Biochemist: How does a small helical protein grip a surface where acidic side chains crowd around hydrophobic patches? That is the problem at this site on a SUKH-4 family immunity protein from Cryptosporangium.

The target sequence is: MPLTDTDIAAALADVLDGDLTLPYPGDWGIGPDGNGRTRVAVDPGLSSIVVDRADGTVLLVGPDGEESVINSSPDTLAEFAGRYSAALGAAAVPDEQDEADEYWESLGEELLERFRGIDPVAVEDAESFWSVAVEELGYGMHAPG

The starting 72-residue minibinder is: SLIKELKEILKEIKFLPEFLEKWFERRAYSFITKLENASGKKKEKVEKKAEKFLEFAKKRIERSKKKKKKKQ

Predicted starting complex, target first:
């Protein structure tokens, strides 16, 4: 059964609200895309994120029309986004730099394994959106402070 | 300087997949802006994060170069 824009907006409510810290640099919002898809984010002139209403696949679309899979559904996108944002808000980071580096690396590895368990297509390719995002998190470059 | 290294990375991101090129471009400019506007202890914290971004970016760029070289 095809998804509607309303179904997608409901699944992505927390993402669309704008309170999460996400790796995508563009703006989140529901909009038309055509071809049985709903746009859910846009980086004007550069890329967009769309949902295929027929099967729920979440795709990253580049300026040349190149497509890559982000998630298998808007529900798993929302869950990944929430977990990613929560991980960046971590409160238990050690004071020592070497321990902090290990903390972030371990957190990134844990998050990757969790993501693989939830939506394996999202992280099976090392070049995928979420694979890159969790590796970046593991470097600790977004740590509070 | 870190700002110089960040600007050099911007010349190398073309070897990345297109969506990562724009991703890293925005990160690099964000760090440059923060470094230009920060001082004291805040600048030291931004410097540490920028160093980690550079390490991450260099690793990803080298992976992409090796992948391209193998296909040739």
């Amino acid at each position: 059964m095809p998804l509607t824009d309303t179904d997608i907006a409901a699944a992505l409510a927390d993402v669309l609200d704008g309170d999460l810290t996400l790796p995508y640099p563009g703006d989140w919002g529901i909009g038309p895309d055509g071809n049985g898809r709903t746009r859910v984010a846009v980086d004007p002139g550069l890329s967009s994120i769309v949902v295929d209403r027929a099967d729920g696949t979440v795709l990253l679309v580049g300026p040349d029309g190149e497509e890559s899979v982000i998630n298998s559904s808007p529900d798993t996108l929302a869950e990944f986004a929430g977990r990613y944002s929560a991980a960046l808000g971590a409160a238990a980071v050690p004071d020592e730099q070497d321990e902090a580096d290990e903390y972030w690396e371990s957190l990134g590895e844990e998050l990757l394994e969790r993501f693989r368990g939830i939506d394996p297509v999202a992280v099976e390719d090392a070049e995928s959106f979420w694979s890159v995002a969790v590796e970046e998190l593991g470097y600790g470059m977004h740590a509070p402070g | 300087s870190l700002i110089k290294e960040l600007k050099e990375i911007l010349k190398e991101i073309k070897f990345l997949p297109e969506f990562l090129e724009k991703w890293f471009e925005r990160r690099a400019y964000s760090f440059i802006t923060k470094l230009e506007n920060a001082s004291g202890k805040k600048k030291e914290k931004v410097e540490k994060k920028a160093e980690k971004f550079l390490e991450f970016a260099k690793k990803r760029i080298e992976r992409s170069k090796k992948k391209k070289k193998k296909k040739q």

Structural biologist: The structures and the effects of each mutation are all computed predictions, not measurements. Each design is compared with the reference, the best so far, initially the starting binder.

Biochemist: Binder F31, in helix 2, grazes target M141. Does F31->P make a weaker binder?

Structural biologist: Yes, much weaker, by prediction. Proline makes no lasting contact, binder K49 loses its packing against target M141 and A143, and binder R60 loses its salt bridge to target E127. Proline probably distorts the helix, disturbing distant contacts.

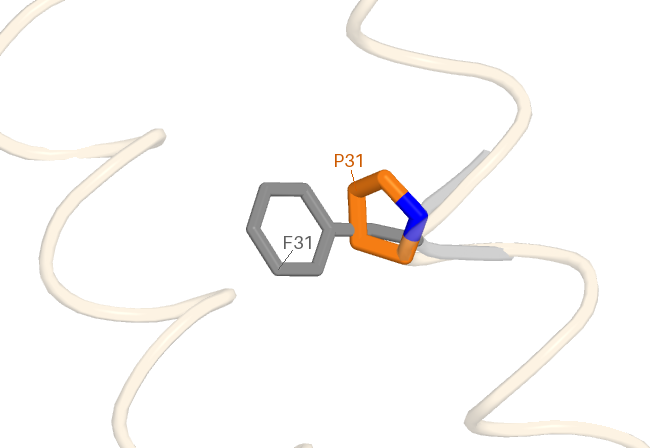
F31->P, with the old binder overlaid on the new pose and no target residue close enough to draw; close-ups show old side chains gray, new ones orange and target residues blue. Here and below, any dashes link polar atoms that lie close in one sampled model; a bond that most other predictions lack is treated as absent in the text.

Biochemist: Binder F56, in helix 3, rests against target E135, E136, Y139 and M141. Does F56->D render the binder less effective?

Structural biologist: Far less effective, the prediction says, and no reliable bound arrangement emerges. Aspartate presumably sacrifices the ring's packing while bringing negative charge beside glutamates.

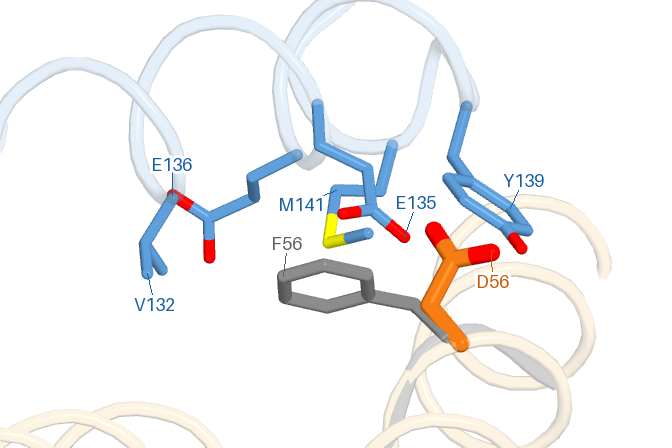
F56->D overlaid on the reference pose, with target V132, E135, E136, Y139 and M141.

Biochemist: Binder K48, also in helix 3, lies against target Q97. Is complex formation favoured or disfavoured by K48->T?

Structural biologist: Neither, as modelled, so the reference stays. Threonine only brushes Q97, and binder R27 loses contact with target H142, apparently at little cost.

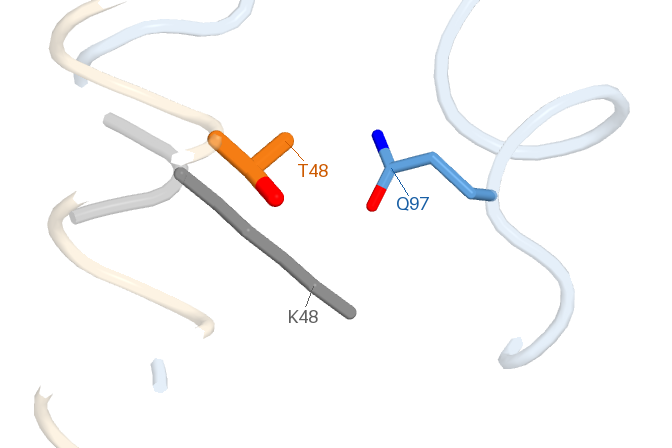
K48->T beside target Q97.

Biochemist: That R27, in helix 2, also forms a salt bridge with target E136. Does R27->Q weaken binding?

Structural biologist: Predicted binding is much weaker, with no trustworthy placement. Glutamine is shorter and neutral. Since the H142 contact seems dispensable, the salt bridge is the likelier loss.

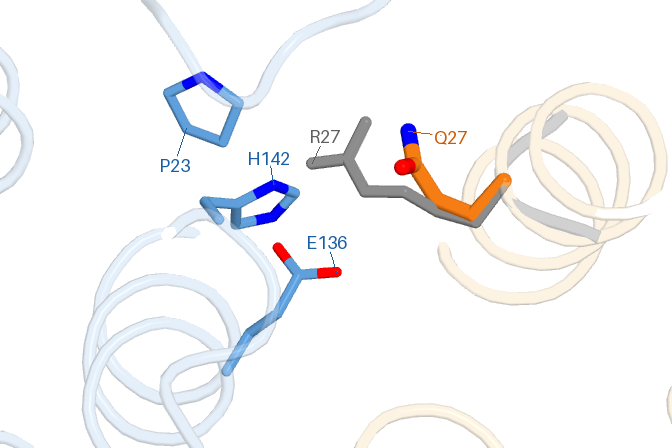
R27->Q overlaid on the reference pose, with target P23, E136 and H142.

Biochemist: In helix 3, binder K52 pairs with target D101 and touches Y139. Is the binder less effective with K52->E?

Structural biologist: Much less, in the model, and its position becomes uncertain. Reversing the charge probably turns attraction to D101 into repulsion.

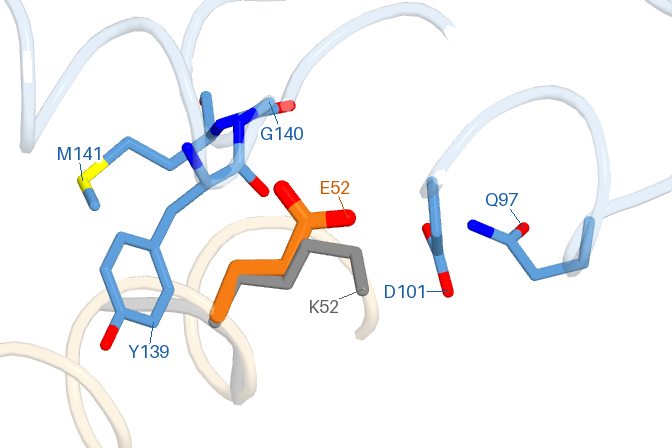
K52->E overlaid on the reference pose, with target Q97, D101, Y139, G140 and M141.

Biochemist: Binder W23, in helix 2, nestles among target P23, F129, V132, A133 and E136, hydrogen bonding to E136. Does W23->M favour the complex?

Structural biologist: It is predicted to disfavour it strongly. Methionine just skims V132. Binder F19 gains target Y24, but binder R27 and K49 lose packing against target H142 and A143, respectively. A flexible thioether seemingly cannot replace the indole's broad face and hydrogen bond donor.

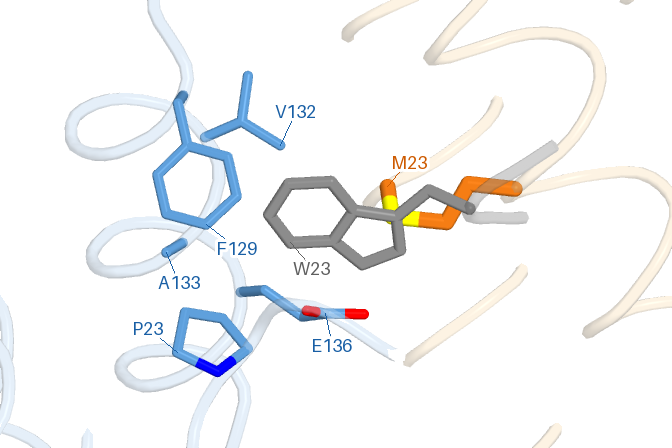
W23->M with target P23, F129, V132, A133 and E136.

Biochemist: Back to binder F56, against target E135, E136, Y139 and M141. Does F56->L give a weaker binder?

Structural biologist: A far weaker one is predicted, without a dependable pose. Leucine adds no charge, so the ring's size and flatness probably matter.

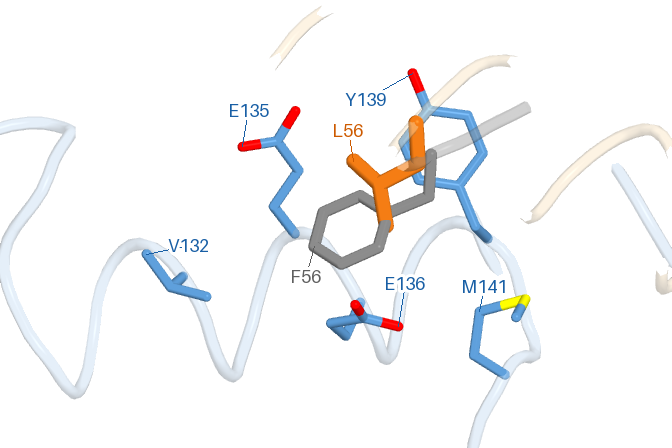
F56->L with target V132, E135, E136, Y139 and M141.

Biochemist: Binder S64, in helix 3, has no persistent target contact. Does S64->R make the binder less effective?

Structural biologist: No, more effective by prediction, and this becomes the reference. Arginine forms a salt bridge with target E127, while binder R60 gives up its own. The gain may come from reaching that loop glutamate from a better position.

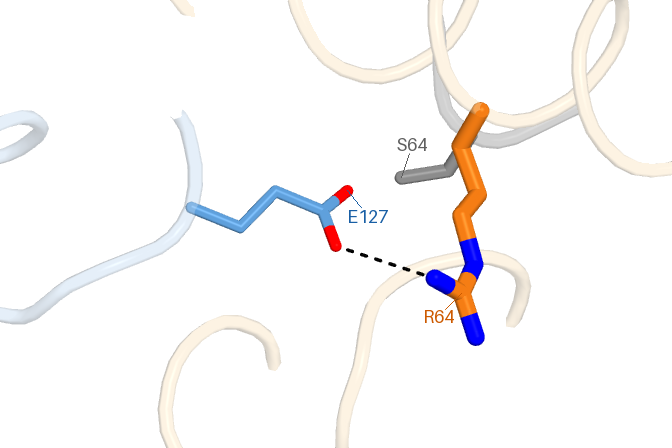
S64->R beside target E127.

Biochemist: In this reference, binder F56 has the same partners. Is the complex favoured or disfavoured by F56->L here?

Structural biologist: Strongly disfavoured in the prediction, again with no credible pose. The new arginine apparently cannot compensate for the ring.

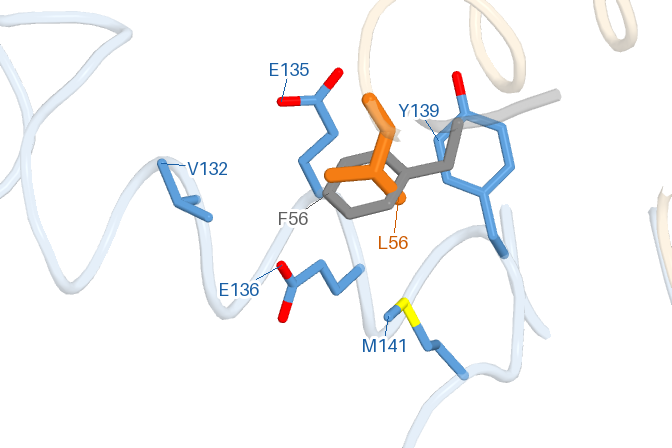
F56->L in the R64 binder, with target V132, E135, E136, Y139 and M141.

Biochemist: Binder E18, in helix 2, touches target P63 and sits near target D64. Does E18->K weaken binding?

Structural biologist: It strengthens predicted binding, and joins R64 in the reference. Lysine keeps the P63 contact without forming a salt bridge, so relief of repulsion from D64 is the likely benefit.

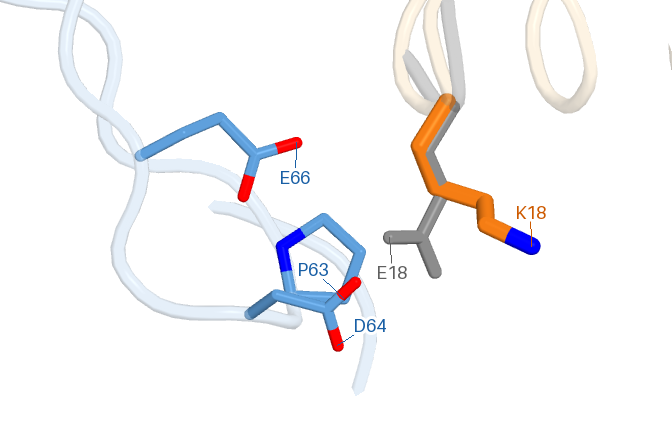
E18->K with target P63, D64 and E66.

Biochemist: Nearby, binder L20 leans on target V132. Does L20->I reduce effectiveness?

Structural biologist: The model makes it more effective, so the reference takes I20 too. Isoleucine touches both V132 and target E127. Branching closer to the backbone may fit this surface more snugly.

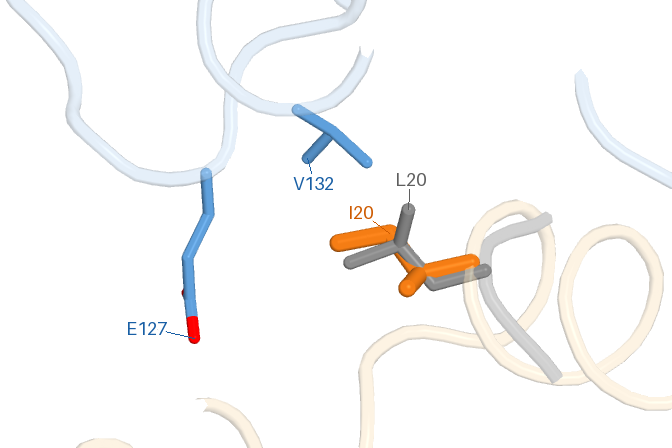
L20->I with target E127 and V132.

Biochemist: Binder W23 still occupies the patch around target F129 and V132, hydrogen bonding to E136. Does W23->R favour complex formation?

Structural biologist: It heavily disfavours the modelled complex. Arginine makes a salt bridge with E136 and a hydrogen bond to target P23's backbone, but abandons F129, V132 and A133. Binder F24, K45 and K49 also lose packing. As with methionine, the missing indole seems decisive, even with a charge pair gained.

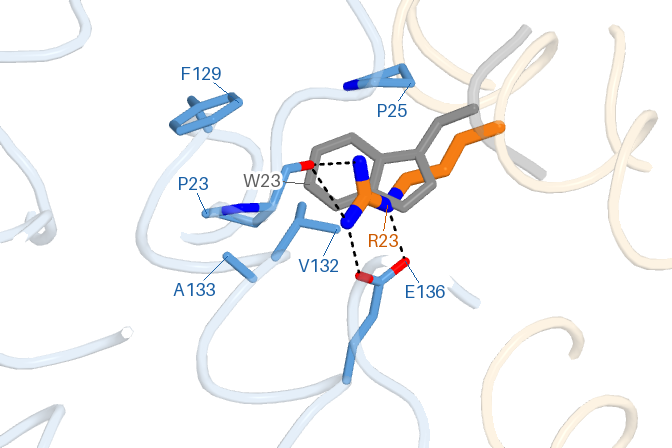
W23->R with target P23, P25, F129, V132, A133 and E136.

Biochemist: Binder F19, in helix 2, contacts target L60 and F129. Is the binder weaker with F19->W?

Structural biologist: Yes, predicted binding weakens, and F19 stays. Tryptophan keeps those partners and adds target S128, so the contacts don't explain the decline. The larger ring may fit awkwardly.

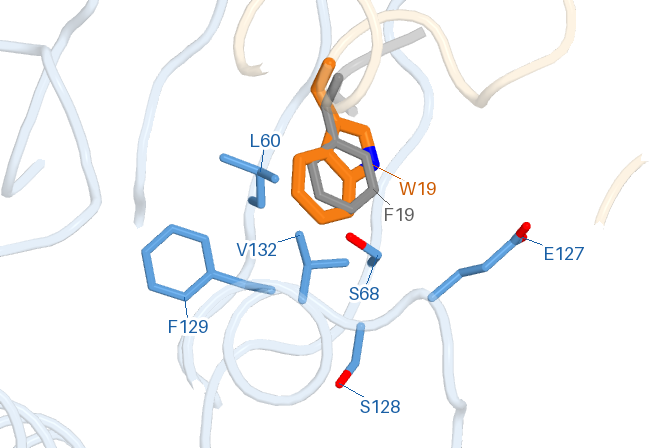
F19->W with target L60, S68, E127, S128, F129 and V132.

Biochemist: Binder F56 now rests on target E135, E136 and Y139. Does F56->L make this reference less effective?

Structural biologist: Far less, by prediction. This time leucine is placed against the same residues, and binder K59 and R60 gain salt bridges to E135 and E136, respectively. But binder F24, K45 and K49 lose packing against target V132, G145 and M141, suggesting that the ring helps seat the wider interface.

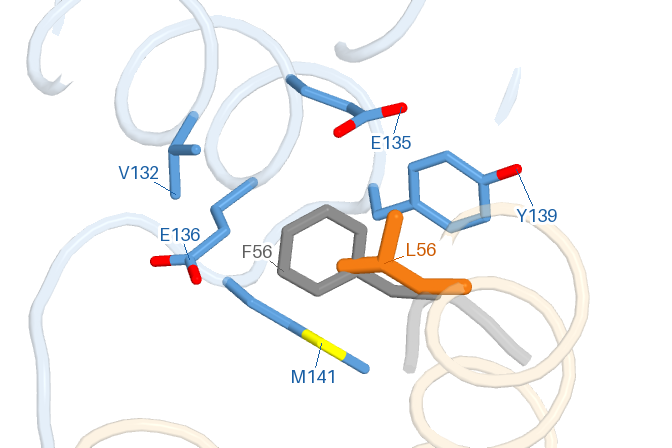
F56->L in the K18, I20, R64 binder, with target V132, E135, E136, Y139 and M141.

Biochemist: Binder R60, in helix 3, hydrogen bonds to target A126's backbone, touches V132 and pairs with E135. Is the complex favoured by R60->L?

Structural biologist: It is disfavoured, as computed. Leucine retains only V132. Binder F56 gains that valine and binder K59 pairs with E135, but these apparently don't replace arginine's polar bonds.

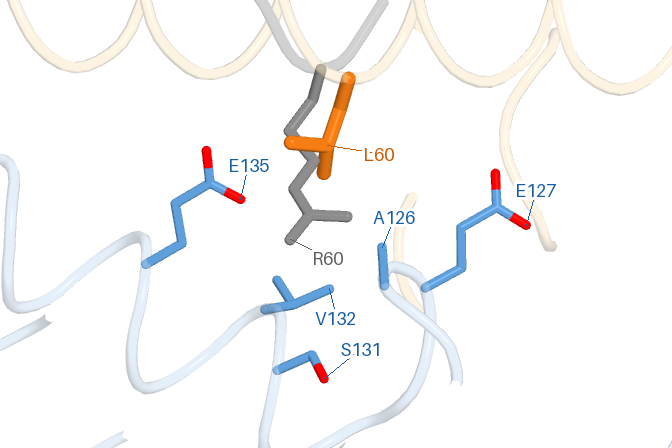
R60->L with target A126, E127, S131, V132 and E135.

Biochemist: Binder F24, in helix 2, also meets target V132. Does F24->R make a weaker binder?

Structural biologist: Much weaker, the model suggests, with no convincing docked arrangement. Despite the nearby glutamates, a charge probably suits this hydrophobic contact poorly, and the ring may also support the binder's fold.

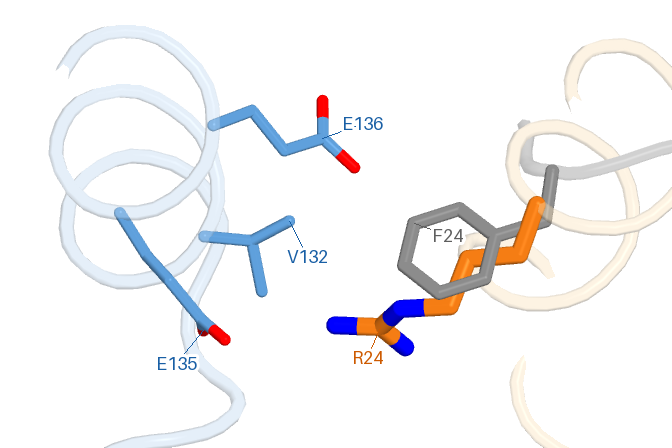
F24->R with target V132, E135 and E136.

Biochemist: Binder K48 now only grazes target Q97. Does K48->N make the binder less effective?

Structural biologist: It is predicted to be about equally effective, and K48 stays. Asparagine grazes Q97 too. Together with threonine, it suggests a tolerant edge position.

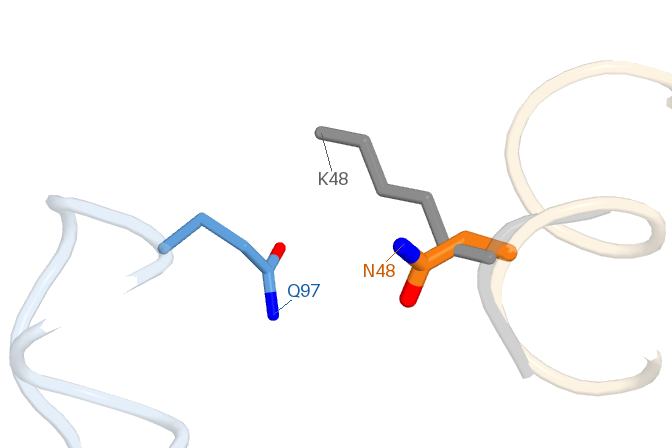
K48->N beside target Q97.

Biochemist: Binder K4, in helix 1, makes no regular target contact. Is complex formation favoured or disfavoured by K4->D?

Structural biologist: Neither, by prediction, so it isn't carried forward. Aspartate makes no contact either, and is probably too remote for its charge to matter.

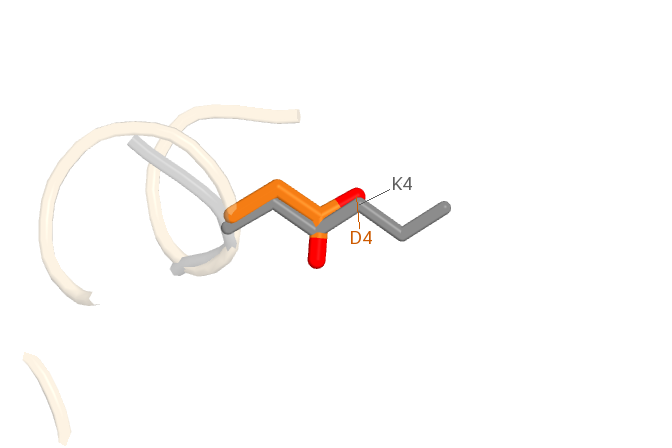
K4->D, with no target residue close enough to draw.

Biochemist: Binder K52 retains its salt bridge to target D101. Does K52->W weaken binding?

Structural biologist: Greatly, in the prediction, leaving the pose unresolved. Like glutamate, tryptophan cannot pair with D101, which points to a need for positive charge, though its bulk may hurt too.

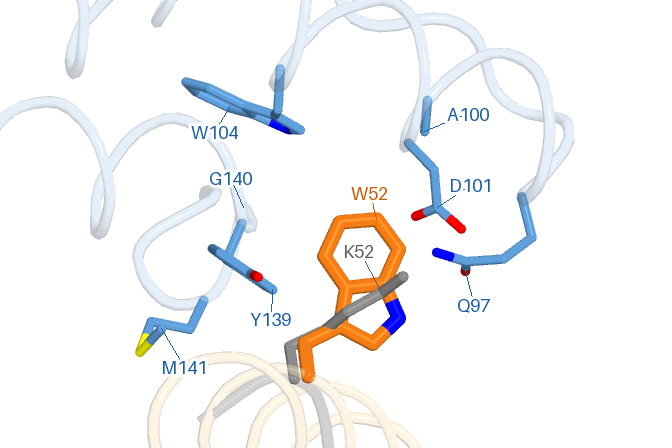
K52->W overlaid on the reference pose, with target Q97, A100, D101, W104, Y139, G140 and M141.

Biochemist: Which design is best overall?

Structural biologist: The one combining S64->R, E18->K and L20->I. It has a confidently modelled interface and is predicted to bind far better than the start.

Its sequence is: SLIKELKEILKEIKFLPKFIEKWFERRAYSFITKLENASGKKKEKVEKKAEKFLEFAKKRIERRKKKKKKKQ

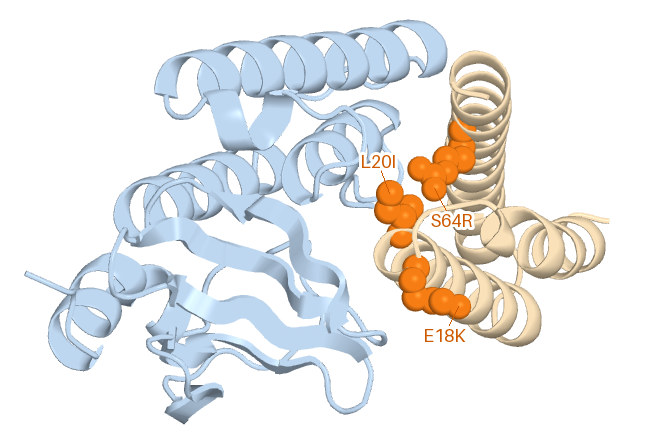
The final complex, with the target pale blue, the binder pale orange and side chains that differ from the start as orange spheres.

Biochemist: What does this target want from a binder?

Structural biologist: The predictions favour closely fitted hydrophobic side chains on helices 2 and 3. Binder W23 covers the patch around target F129 and V132 and hydrogen bonds to E136. Binder F19 meets target L60 and F129, binder I20 and F24 meet target V132, and binder F56 lies against target E135, E136 and Y139.

Around these, they favour positive charges that reach particular acids: binder R27 to target E136, K52 to D101, R60 to E135 and R64 to E127, with binder K18 replacing an acid near target D64. Binder positions 4 and 48 tolerate the changes tried.

They argue against acids facing the target's acids, neutral replacements for binder R27, K52 or R60, and proline within helix 2. They also disfavour enlarging binder F19 or giving up the rings of binder W23, F24 and F56, even where a new salt bridge results.